# Reviewing antibody mutations against a Bradyrhizobium DUF3892 protein

A lysine on a target helix, met by polar groups from the antibody's light chain, was the most distinctive residue of this site. The target was a DUF3892 domain-containing protein from Bradyrhizobium, possibly a single domain of it, and the binder was an antibody Fv. All structures and binding outcomes here were predicted by computer, and none came from an experiment.

Target sequence: MAKRVRIRCINKTDRRSAHERIKNVGGLNSDGTRWKLSVKKTIRNLESREWEYYVEESGVTVEVIVATDGRHKYIKTTVDRIQPDNLLSLPEFP

Starting Fv: VH: EVQLVESGGGLVQPGGSLRLSCAASGLTFSKYAMSWVRQAPGKGLEWVSVFFTIGITVNADSVKGRFTISRDNSKNTLYLQMNSLRAEDTAVYYCARHGLNSAMDVWGQGTTVTVSS VL: DIQMTQSPSSLSASVGDRVTITCRASQSVGFSLNWYQQKPGKAPKLLIYAADTLESGVPSRFSGSGSGTDFTLTISSLQPEDFAIYYCQEYNVDTGRTTFGPGTKVDIK

A model of the two together, with the target as the first chain:
Amino acid sequence: MAKRVRIRCINKTDRRSAHERIKNVGGLNSDGTRWKLSVKKTIRNLESREWEYYVEESGVTVEVIVATDGRHKYIKTTVDRIQPDNLLSLPEFP
Amino acid sequence: EVQLVESGGGLVQPGGSLRLSCAASGLTFSKYAMSWVRQAPGKGLEWVSVFFTIGITVNADSVKGRFTISRDNSKNTLYLQMNSLRAEDTAVYYCARHGLNSAMDVWGQGTTVTVSS
Amino acid sequence: DIQMTQSPSSLSASVGDRVTITCRASQSVGFSLNWYQQKPGKAPKLLIYAADTLESGVPSRFSGSGSGTDFTLTISSLQPEDFAIYYCQEYNVDTGRTTFGPGTKVDIK
């Protein structure tokens, strides 16, 4: 059974393309400890099917999936079109 | 800068009790999970107990029922109450702060506990 | 609890050598694997967290790799100050428990 983890925050790169601007994702574990993973590791976790990631806003949860631009993999939510706008709107790590 | 300083170690007889302290400076204790990790002479690292930010604690099976971790946020101090001590509890005891991904990114220099007749 | 092993238990190497240390978990830990260095009489020092992310201030000759059950710490060109014992550590978010590996001692040849 896949472990479900909430993404609460990101780091951005200085790249101009929106789908390349997410460097890391992170959040809080249920015990209150902080976690942080690169997008590359997040993609590997999603593809292993051992992990699921989601975002939550105003009581609504939306799943995070792997997407491709034809050359590179990236992540987005299921309700994003091509650009990962819902992930990009998350707060950055402090 | 963040510093952790352990104290309270010493020589104690089997069956005795001892209370270790870990004083922190340069950090707000309530924001971090904190652990005790011990190392017997010539041996590897053994995790002992953790105090999580939300107040939950977990002990290693080897010390369950004998050791109690606690925290006083007003004094920025972590404690380990050790009861029913045994010879195998002889070790250097470190306190450590959990950083990202529960990696222990700050350690004290340790305090030595010797359990011997 | 998750059982951790490390290989080799010890090794001898010369300054400038490439050193590889492995860590294996009894079940998948994803990327929840950290590496530490410990010199005699000193507290452990965090080197790598999340399998491959270098802690601030750690020299770039240290690198980590792996996921799931098999992990590797590599020192690309061993320096005199790298002779120490290296420990891996897993963290289990479901139980709040953590386990260190038994350690790998790196000695001067």
């Amino acid at each position: 059974m896949a472990k479900r983890v909430r993404i609460r925050c990101i780091n951005k790169t200085d790249r101009r393309s929106a789908h390349e601007r997410i460097k890391n994702v992170g959040g809080l574990n249920s015990d209150g400890t902080r976690w942080k993973l690169s997008v590359k590791k997040t993609i590997r976790n999603l593809e292993s099917r051992e992990w699921e990631y989601y975002v939550e806003e105003s009581g609504v949860t939306v799943e995070v999936i792997v997407a491709t631009d034809g050359r590179h993999k990236y992540i987005k939510t299921t309700v994003d079109r091509i650009q990962p706008d819902n992930l990009l709107s998350l707060p950055e790590f402090p | 800068e963040v510093q952790l300083v352990e104290s309270g170690g010493g020589l104690v007889q089997p069956g005795g009790s001892l209370r270790l302290s870990c004083a922190a400076s340069g950090l707000t204790f309530s924001k971090y999970a904190m652990s005790w990790v011990r190392q017997a002479p010539g041996k590897g690292l053994e995790w002992v107990s953790v105090f999580f930010t939300i107040g939950i604690t977990v002990n290693a099976d080897s010390v369950k029922g004998r050791f109690t971790i606690s925290r006083d946020n007003s004094k920025n101090t972590l404690y380990l109450q050790m009861n029913s001590l045994r010879a195998e509890d002889t070790a250097v005891y470190y306190c450590a702060r959990h950083g990202l991904n529960s990696a222990m990114d700050v350690w004290g220099q340790g305090t030595t506990v010797t359990v011997s007749s | 609890d998750i059982q951790m092993t490390q290989s080799p238990s010890s090794l001898s190497a010369s300054v400038g050598d490439r050193v590889t240390i492995t860590c294996r978990a009894s079940q998948s830990v994803g990327f929840s694997l950290n590496w530490y260095q410990q010199k005699p009489g000193k507290a452990p020092k965090l080197l790598i967290y999340a399998a491959d992310t270098l802690e601030s201030g750690v020299p770039s000759r240290f690198s980590g790799s792996g996921s799931g059950t098999d992990f590797t710490l590599t020192i690309s060109s061993l320096q005199p100050e790298d002779f120490a014992i290296y420990y891996c550590q897993e963290y289990n978010v479901d139980t709040g428990r953590t386990t260190f590996g038994p350690g790998t001692k790196v000695d001067i040849k």

Numbering runs sequentially along each chain, and antibody residues are marked heavy or light.

In the starting model, that lysine, target K41, met light A50, D52 and T53. Light F31 lay against the same helix, light S28 reached target E50, and light D94 paired with target K3. Heavy L100 and N101 followed the target strand from R34 to K36, while heavy F52, heavy I54 and light Y91 gathered around target D31 in a loop. Each trial was built on and compared with the incumbent, the best design up to that point.

## Trial 1: heavy F to Q at position 52

F to Q at heavy position 52 left predicted binding about level, and the incumbent stayed. The CDR-H2 phenylalanine had rested against target D31 and T33, whereas glutamine kept only D31. New contacts from heavy T53 to target G32 and from the light V93 backbone to target S30 may have compensated.

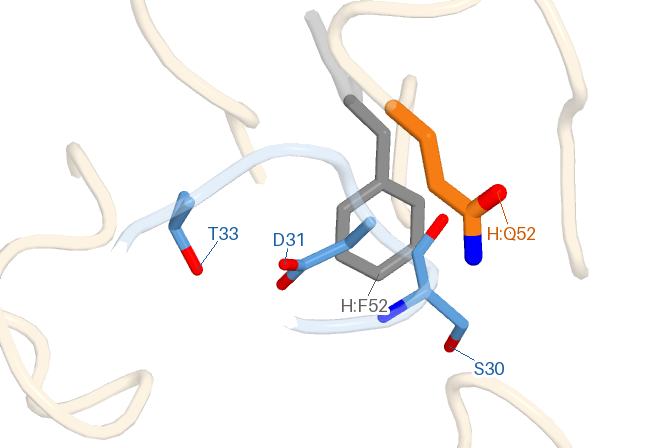
F to Q at heavy position 52 near target S30, D31 and T33, with the old side chain gray, the new one orange and target residues blue. Only one of the repeated predictions is pictured each time, with dashes for its possible hydrogen bonds; some don't hold up in repeat predictions, and the text doesn't count them.

## Trial 2: heavy S to F at position 102

S to F at heavy position 102 brought a predicted gain and was carried forward. Serine in CDR-H3 had only grazed target T33 and R34. Phenylalanine settled against T33, probably covering threonine surface that the small serine could not.

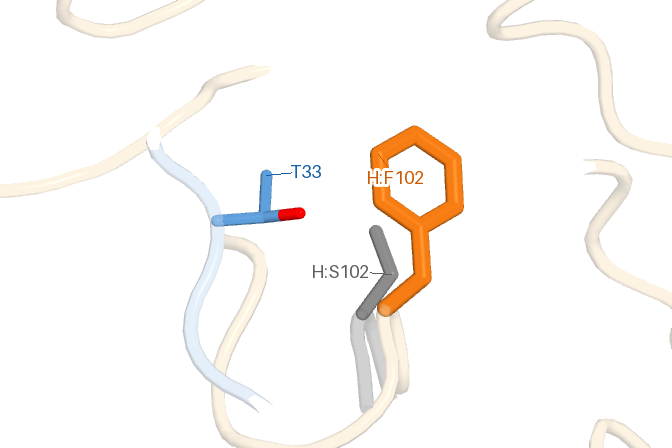
S to F at heavy position 102 beside target T33.

## Trial 3: light N to D at position 92

N to D at light position 92 made no real predicted difference and was not kept. Both side chains in CDR-L3 merely brushed target K3. A negative charge near a lysine can help, but this one formed no salt bridge.

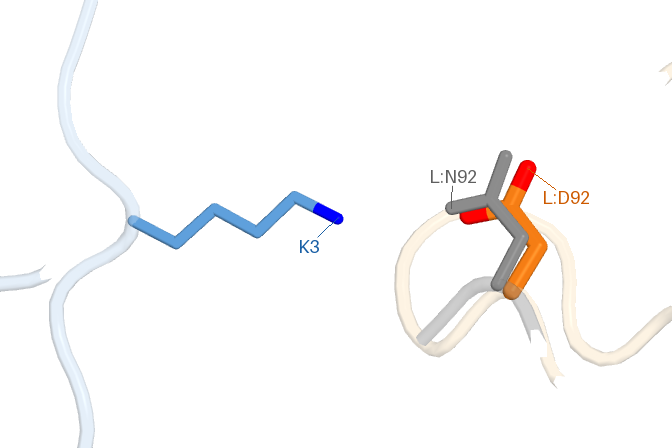
N to D at light position 92 beside target K3.

## Trial 4: heavy F52Y, I54N and L100E, light D52Q

Heavy F to Y at position 52, I to N at 54 and L to E at 100, with light D to Q at 52, caused a large predicted loss. The variant could not be placed reliably on the target. It altered the packing around target D31, R34 and K36 and removed a charge that paired with target K41, so no single cause stood out.

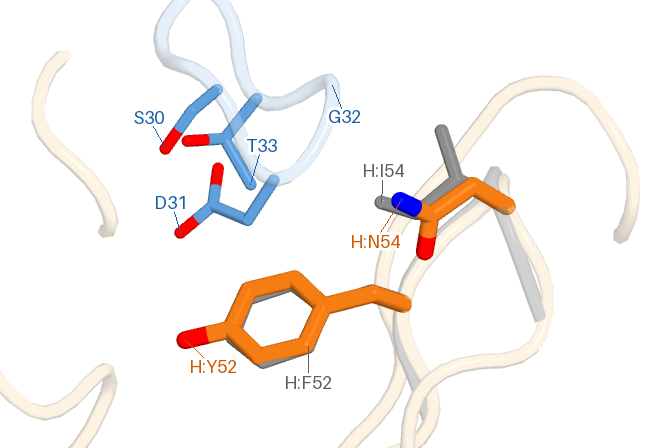
Heavy F to Y at 52 and I to N at 54, overlaid on the earlier pose with target S30, D31, G32 and T33.

## Trial 5: heavy A33I, F52T and G99R, light D52G

A large predicted loss followed heavy A to I at position 33, F to T at 52 and G to R at 99, plus light D to G at 52. No dependable pose emerged. Heavy A33 and G99 had skimmed target T33 and R34, so larger residues may have crowded the strand. The heavy F52 ring and the light D52 salt bridge also disappeared.

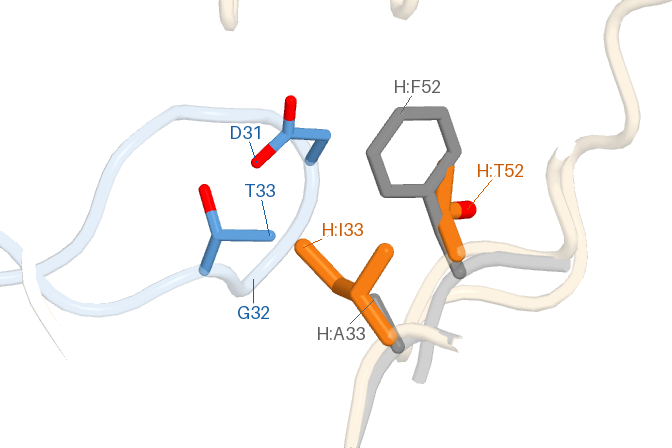
Heavy F to T at 52 and A to I at 33, overlaid on the earlier pose with target D31, G32 and T33.

## Trial 6: heavy I to Y at position 54

I to Y at heavy position 54 was enough for a large predicted loss. Isoleucine had leaned on target D31, and with tyrosine the binding pose became uncertain. The long aromatic side chain may not have fitted beside this loop.

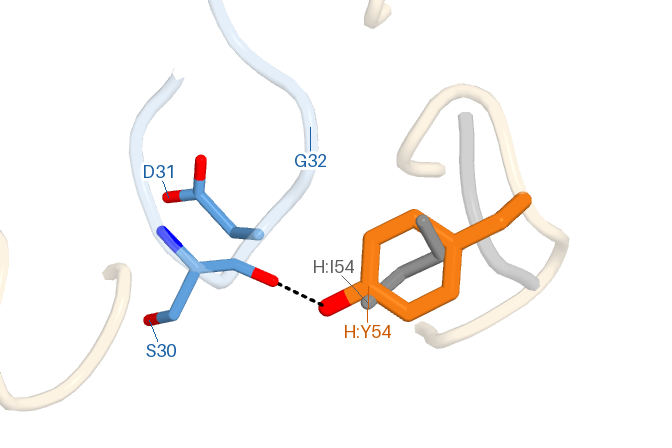
I to Y at heavy position 54 near target S30, D31 and G32.

## Trial 7: heavy Y32N, F52H and L100H, light G30D

Heavy Y to N at position 32, F to H at 52 and L to H at 100, alongside light G to D at 30, gave a large predicted loss. The model found no convincing placement. Histidines replaced hydrophobic contacts with the target's loop and strand, while the other mutations altered faint contacts with target R34, N45 and W51. Their effects could not be separated.

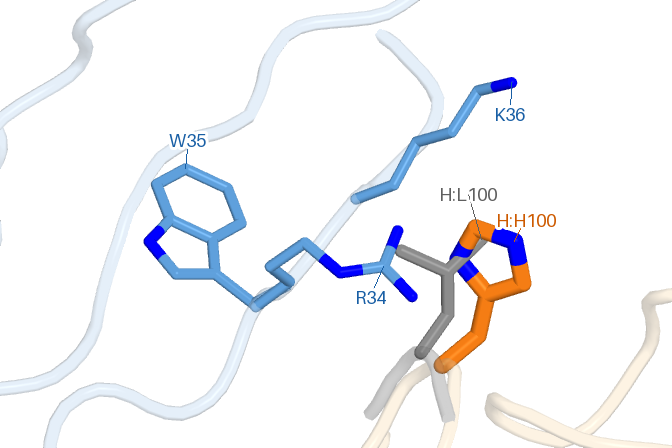
L to H at heavy position 100, overlaid on the earlier pose with target R34, W35 and K36.

## Trial 8: light T to D at position 53

T to D at light position 53 earned a predicted gain and became the incumbent. The CDR-L2 threonine's hydrogen bond to target K41 gave way to a salt bridge. With light D52 already there, the added carboxylate probably complemented the lysine's positive charge better than a neutral hydroxyl had.

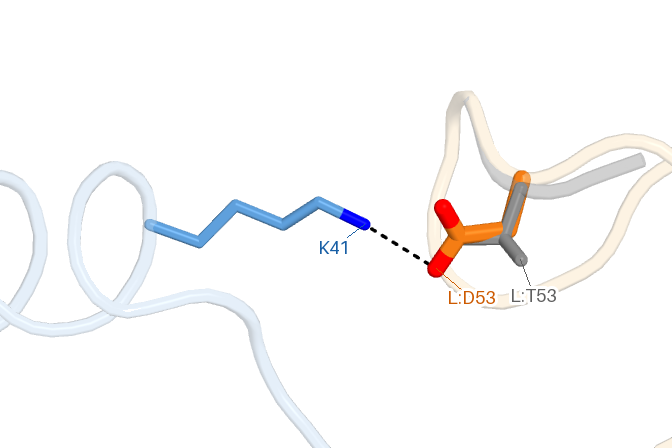
T to D at light position 53 beside target K41.

## Trial 9: heavy I54T and A103K, light V93A and T98S

Heavy I to T at position 54 and A to K at 103, with light V to A at 93 and T to S at 98, produced a predicted gain, and all four were retained. Threonine, branched like isoleucine but bearing a hydroxyl, stayed against target D31 and added a hydrogen bond to its backbone. Light A93 only brushed target N29, where valine had packed. Heavy 103 and light 98 made no lasting target contact before or after.

Nearby, light Y91 gained hydrogen bonds to target N29 and T33, heavy L100 reached target W35, and heavy F52 left target T33. A better polar fit around the loop was plausible, but no mutation could be credited alone.

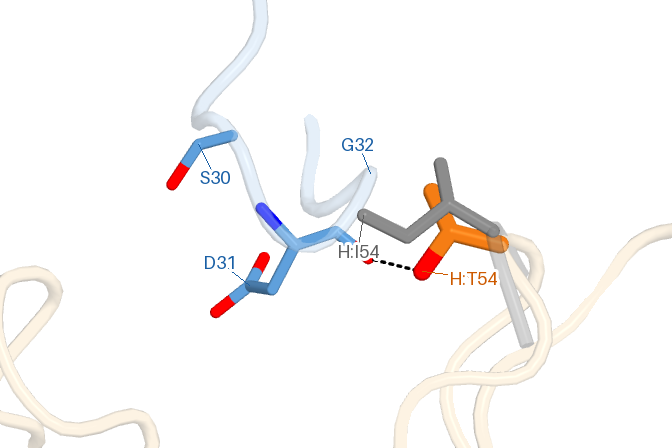
I to T at heavy position 54 near target S30, D31 and G32.

## Trial 10: light S to T at position 28

S to T at light position 28 resulted in a predicted loss. Threonine in CDR-L1 preserved serine's hydrogen bond to target E50 and added packing against it, so the contacts did not explain the setback.

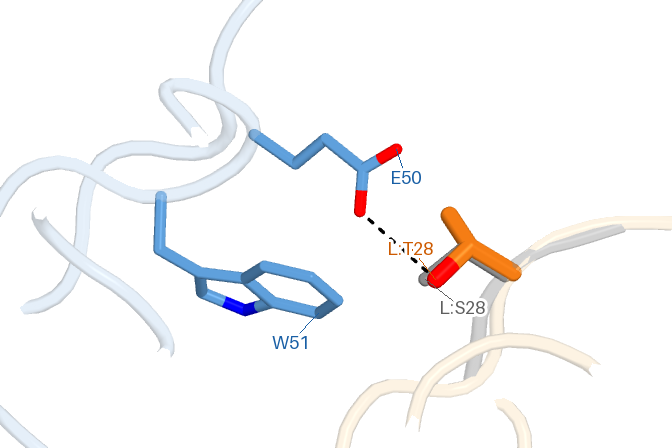
S to T at light position 28 near target E50 and W51.

## Trial 11: heavy F52T and N101D, light G30M and Y91F

The predicted loss was large for heavy F to T at position 52 and N to D at 101, combined with light G to M at 30 and Y to F at 91. The pose was unresolved. Among several possible causes, phenylalanine lacked the light Y91 hydroxyl available to target N29, D31 and T33, and aspartate put a charge beside the target strand's backbone.

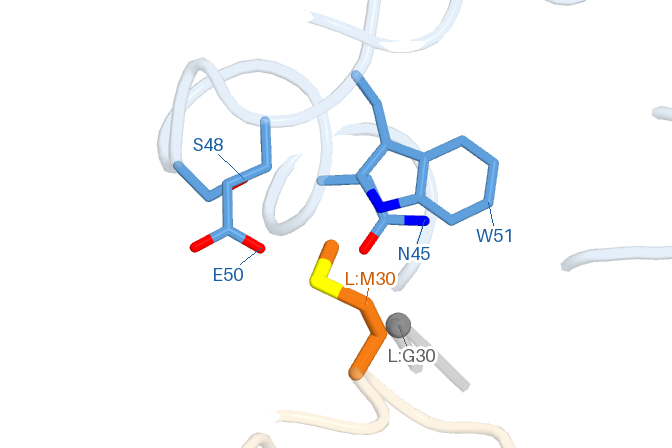
G to M at light position 30 near target N45, S48, E50 and W51.

## Trial 12: heavy T54H and L100W, light S28K and D52Y

Heavy T to H at position 54 and L to W at 100, with light S to K at 28 and D to Y at 52, led to a large predicted loss. No trustworthy complex formed. Residues bonded to target D31, E50 and K41 were all replaced, and a bulky ring was introduced beside the strand. Any of these could have contributed.

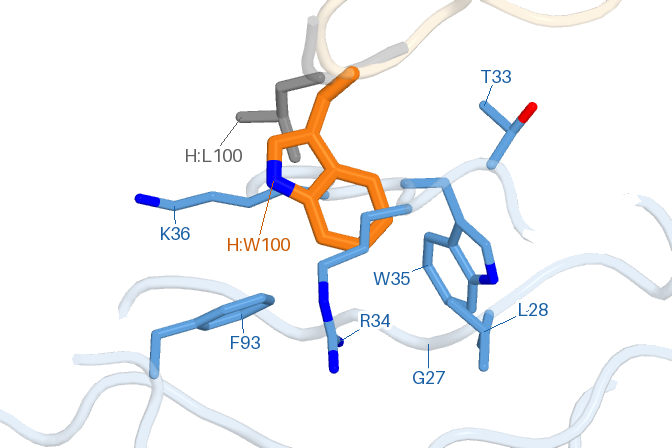
L to W at heavy position 100, overlaid on the earlier pose with target residues including R34, W35 and K36.

## Trial 13: light Y to Q at position 91

Y to Q at light position 91 incurred a large predicted loss. The CDR-L3 tyrosine had hydrogen-bonded to target N29, D31 and T33 and lain against T33. Glutamine held no stable contact, and light F31 also lost touch with target L37. Polarity alone seemed insufficient without tyrosine's reach and rigid ring.

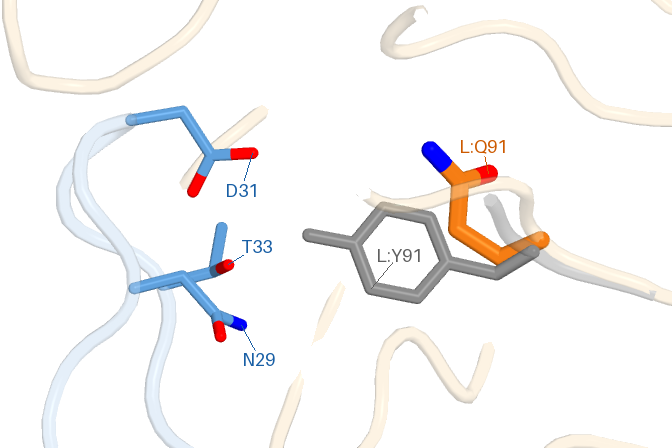
Y to Q at light position 91 near target N29, D31 and T33.

## Trial 14: heavy T54H and F102D, light G30N and A93W

Heavy T to H at position 54 and F to D at 102, plus light G to N at 30 and A to W at 93, ended in a large predicted loss. The variant had no reliable pose. It gave up the threonine bonded to target D31 and the ring covering target T33, while enlarging two small residues at the interface. The cause remained open.

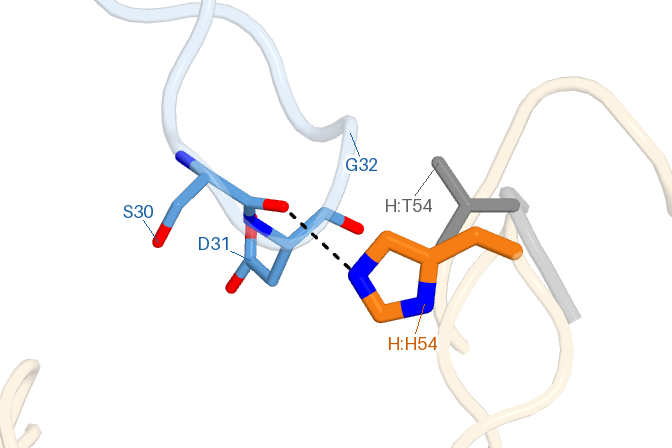
T to H at heavy position 54 near target S30, D31 and G32.

## Trial 15: heavy F52W, L100W and N101D, light S28V

Changing heavy F to W at position 52, L to W at 100 and N to D at 101, and light S to V at 28, meant a large predicted loss. Placement was again uncertain. The tryptophans may have crowded the target's loop and strand, and valine had no hydroxyl for target E50, but neither effect was isolated.

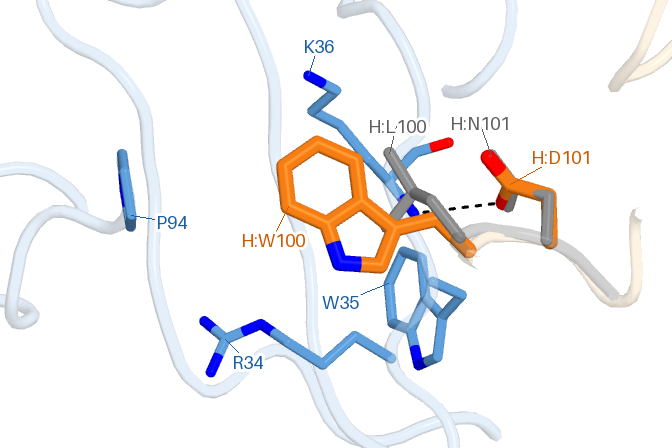
Heavy L to W at 100 and N to D at 101 near target R34, W35, K36 and P94.

## Trial 16: heavy L to V at position 100

L to V at heavy position 100 was neutral in the prediction, so leucine remained. The shorter valine still met target R34 and W35 but no longer K36, while light A93 gained packing with target N29. A smaller aliphatic residue appeared adequate here.

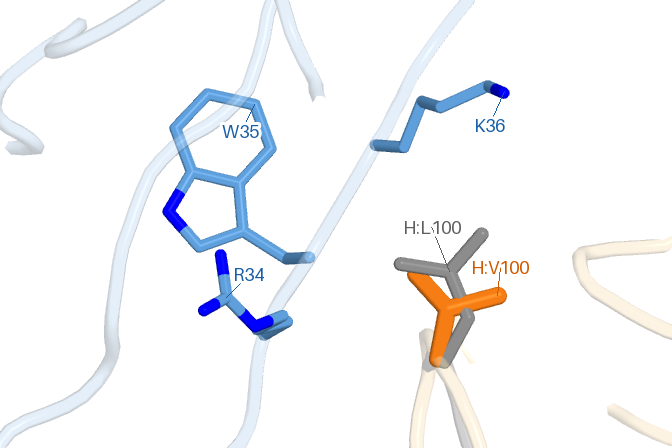
L to V at heavy position 100 near target R34, W35 and K36.

## Trial 17: light D to E at position 53

D to E at light position 53 came with a predicted loss. The salt bridge to target K41 survived, but light Y91 lost its hydrogen bond to target T33. The longer side chain may have shifted the fit across the interface.

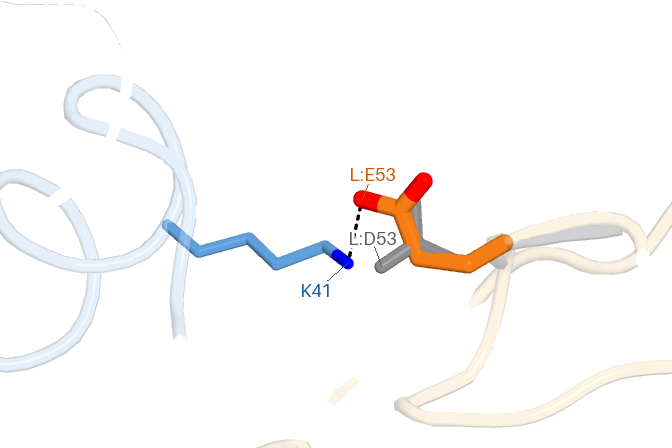
D to E at light position 53 beside target K41.

## Trial 18: heavy N to I at position 101

N to I at heavy position 101 caused a large predicted loss, leaving no credible pose. Asparagine had paired backbone to backbone with target R34 and hydrogen-bonded to the target K36 backbone. Isoleucine had no side-chain amide to offer, and its branching may have disturbed the backbone pairing.

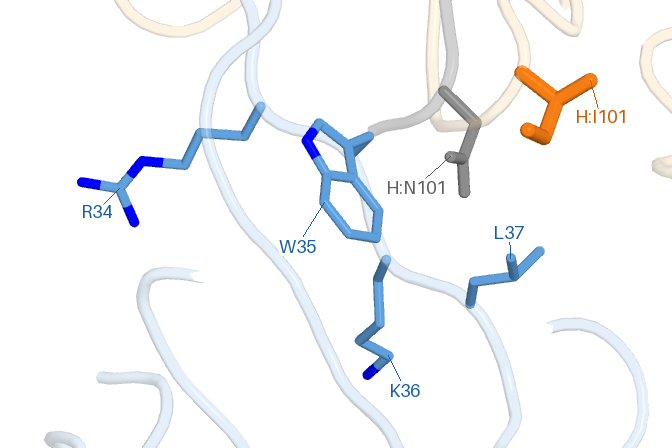
N to I at heavy position 101 near target R34, W35, K36 and L37.

## The resulting design

The best design was the incumbent from trial 9, a large predicted gain over the start with a confidently modelled interface. It carried heavy T54, F102 and K103, and light D53, A93 and S98.

Final Fv: VH: EVQLVESGGGLVQPGGSLRLSCAASGLTFSKYAMSWVRQAPGKGLEWVSVFFTTGITVNADSVKGRFTISRDNSKNTLYLQMNSLRAEDTAVYYCARHGLNFKMDVWGQGTTVTVSS VL: DIQMTQSPSSLSASVGDRVTITCRASQSVGFSLNWYQQKPGKAPKLLIYAADDLESGVPSRFSGSGSGTDFTLTISSLQPEDFAIYYCQEYNADTGRSTFGPGTKVDIK

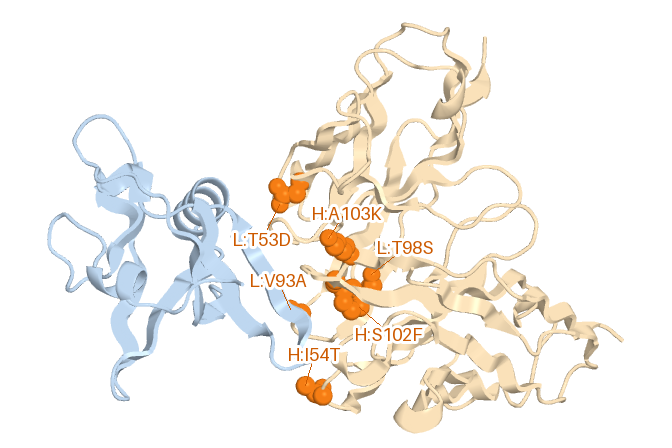
The whole final complex, with the target pale blue, the binder pale orange and side chains that differ from the start as orange spheres.

## What the predictions favored

At target K41, the predictions favored acidic partners: light D52 was retained, and aspartate beat both threonine and glutamate at light 53. Along the target strand, they favored asparagine at heavy 101 for backbone hydrogen bonding, phenylalanine at heavy 102 against T33, and leucine or valine at heavy 100. Around target N29, D31 and T33, they favored tyrosine at light 91 and a compact branched residue at heavy 54, while heavy 52 accepted phenylalanine or glutamine.

Serine at light 28 suited target E50 better than threonine. Light F31 and framework S67 against the target helix, and light D94 at target K3, completed the modelled interface but were never mutated.

The clearest substitutions to avoid were tyrosine at heavy 54, isoleucine at heavy 101 and glutamine at light 91. Every trial that replaced several established contact residues together with one at heavy 52 or 100 also brought a large predicted loss, although those trials could not identify which mutation was responsible.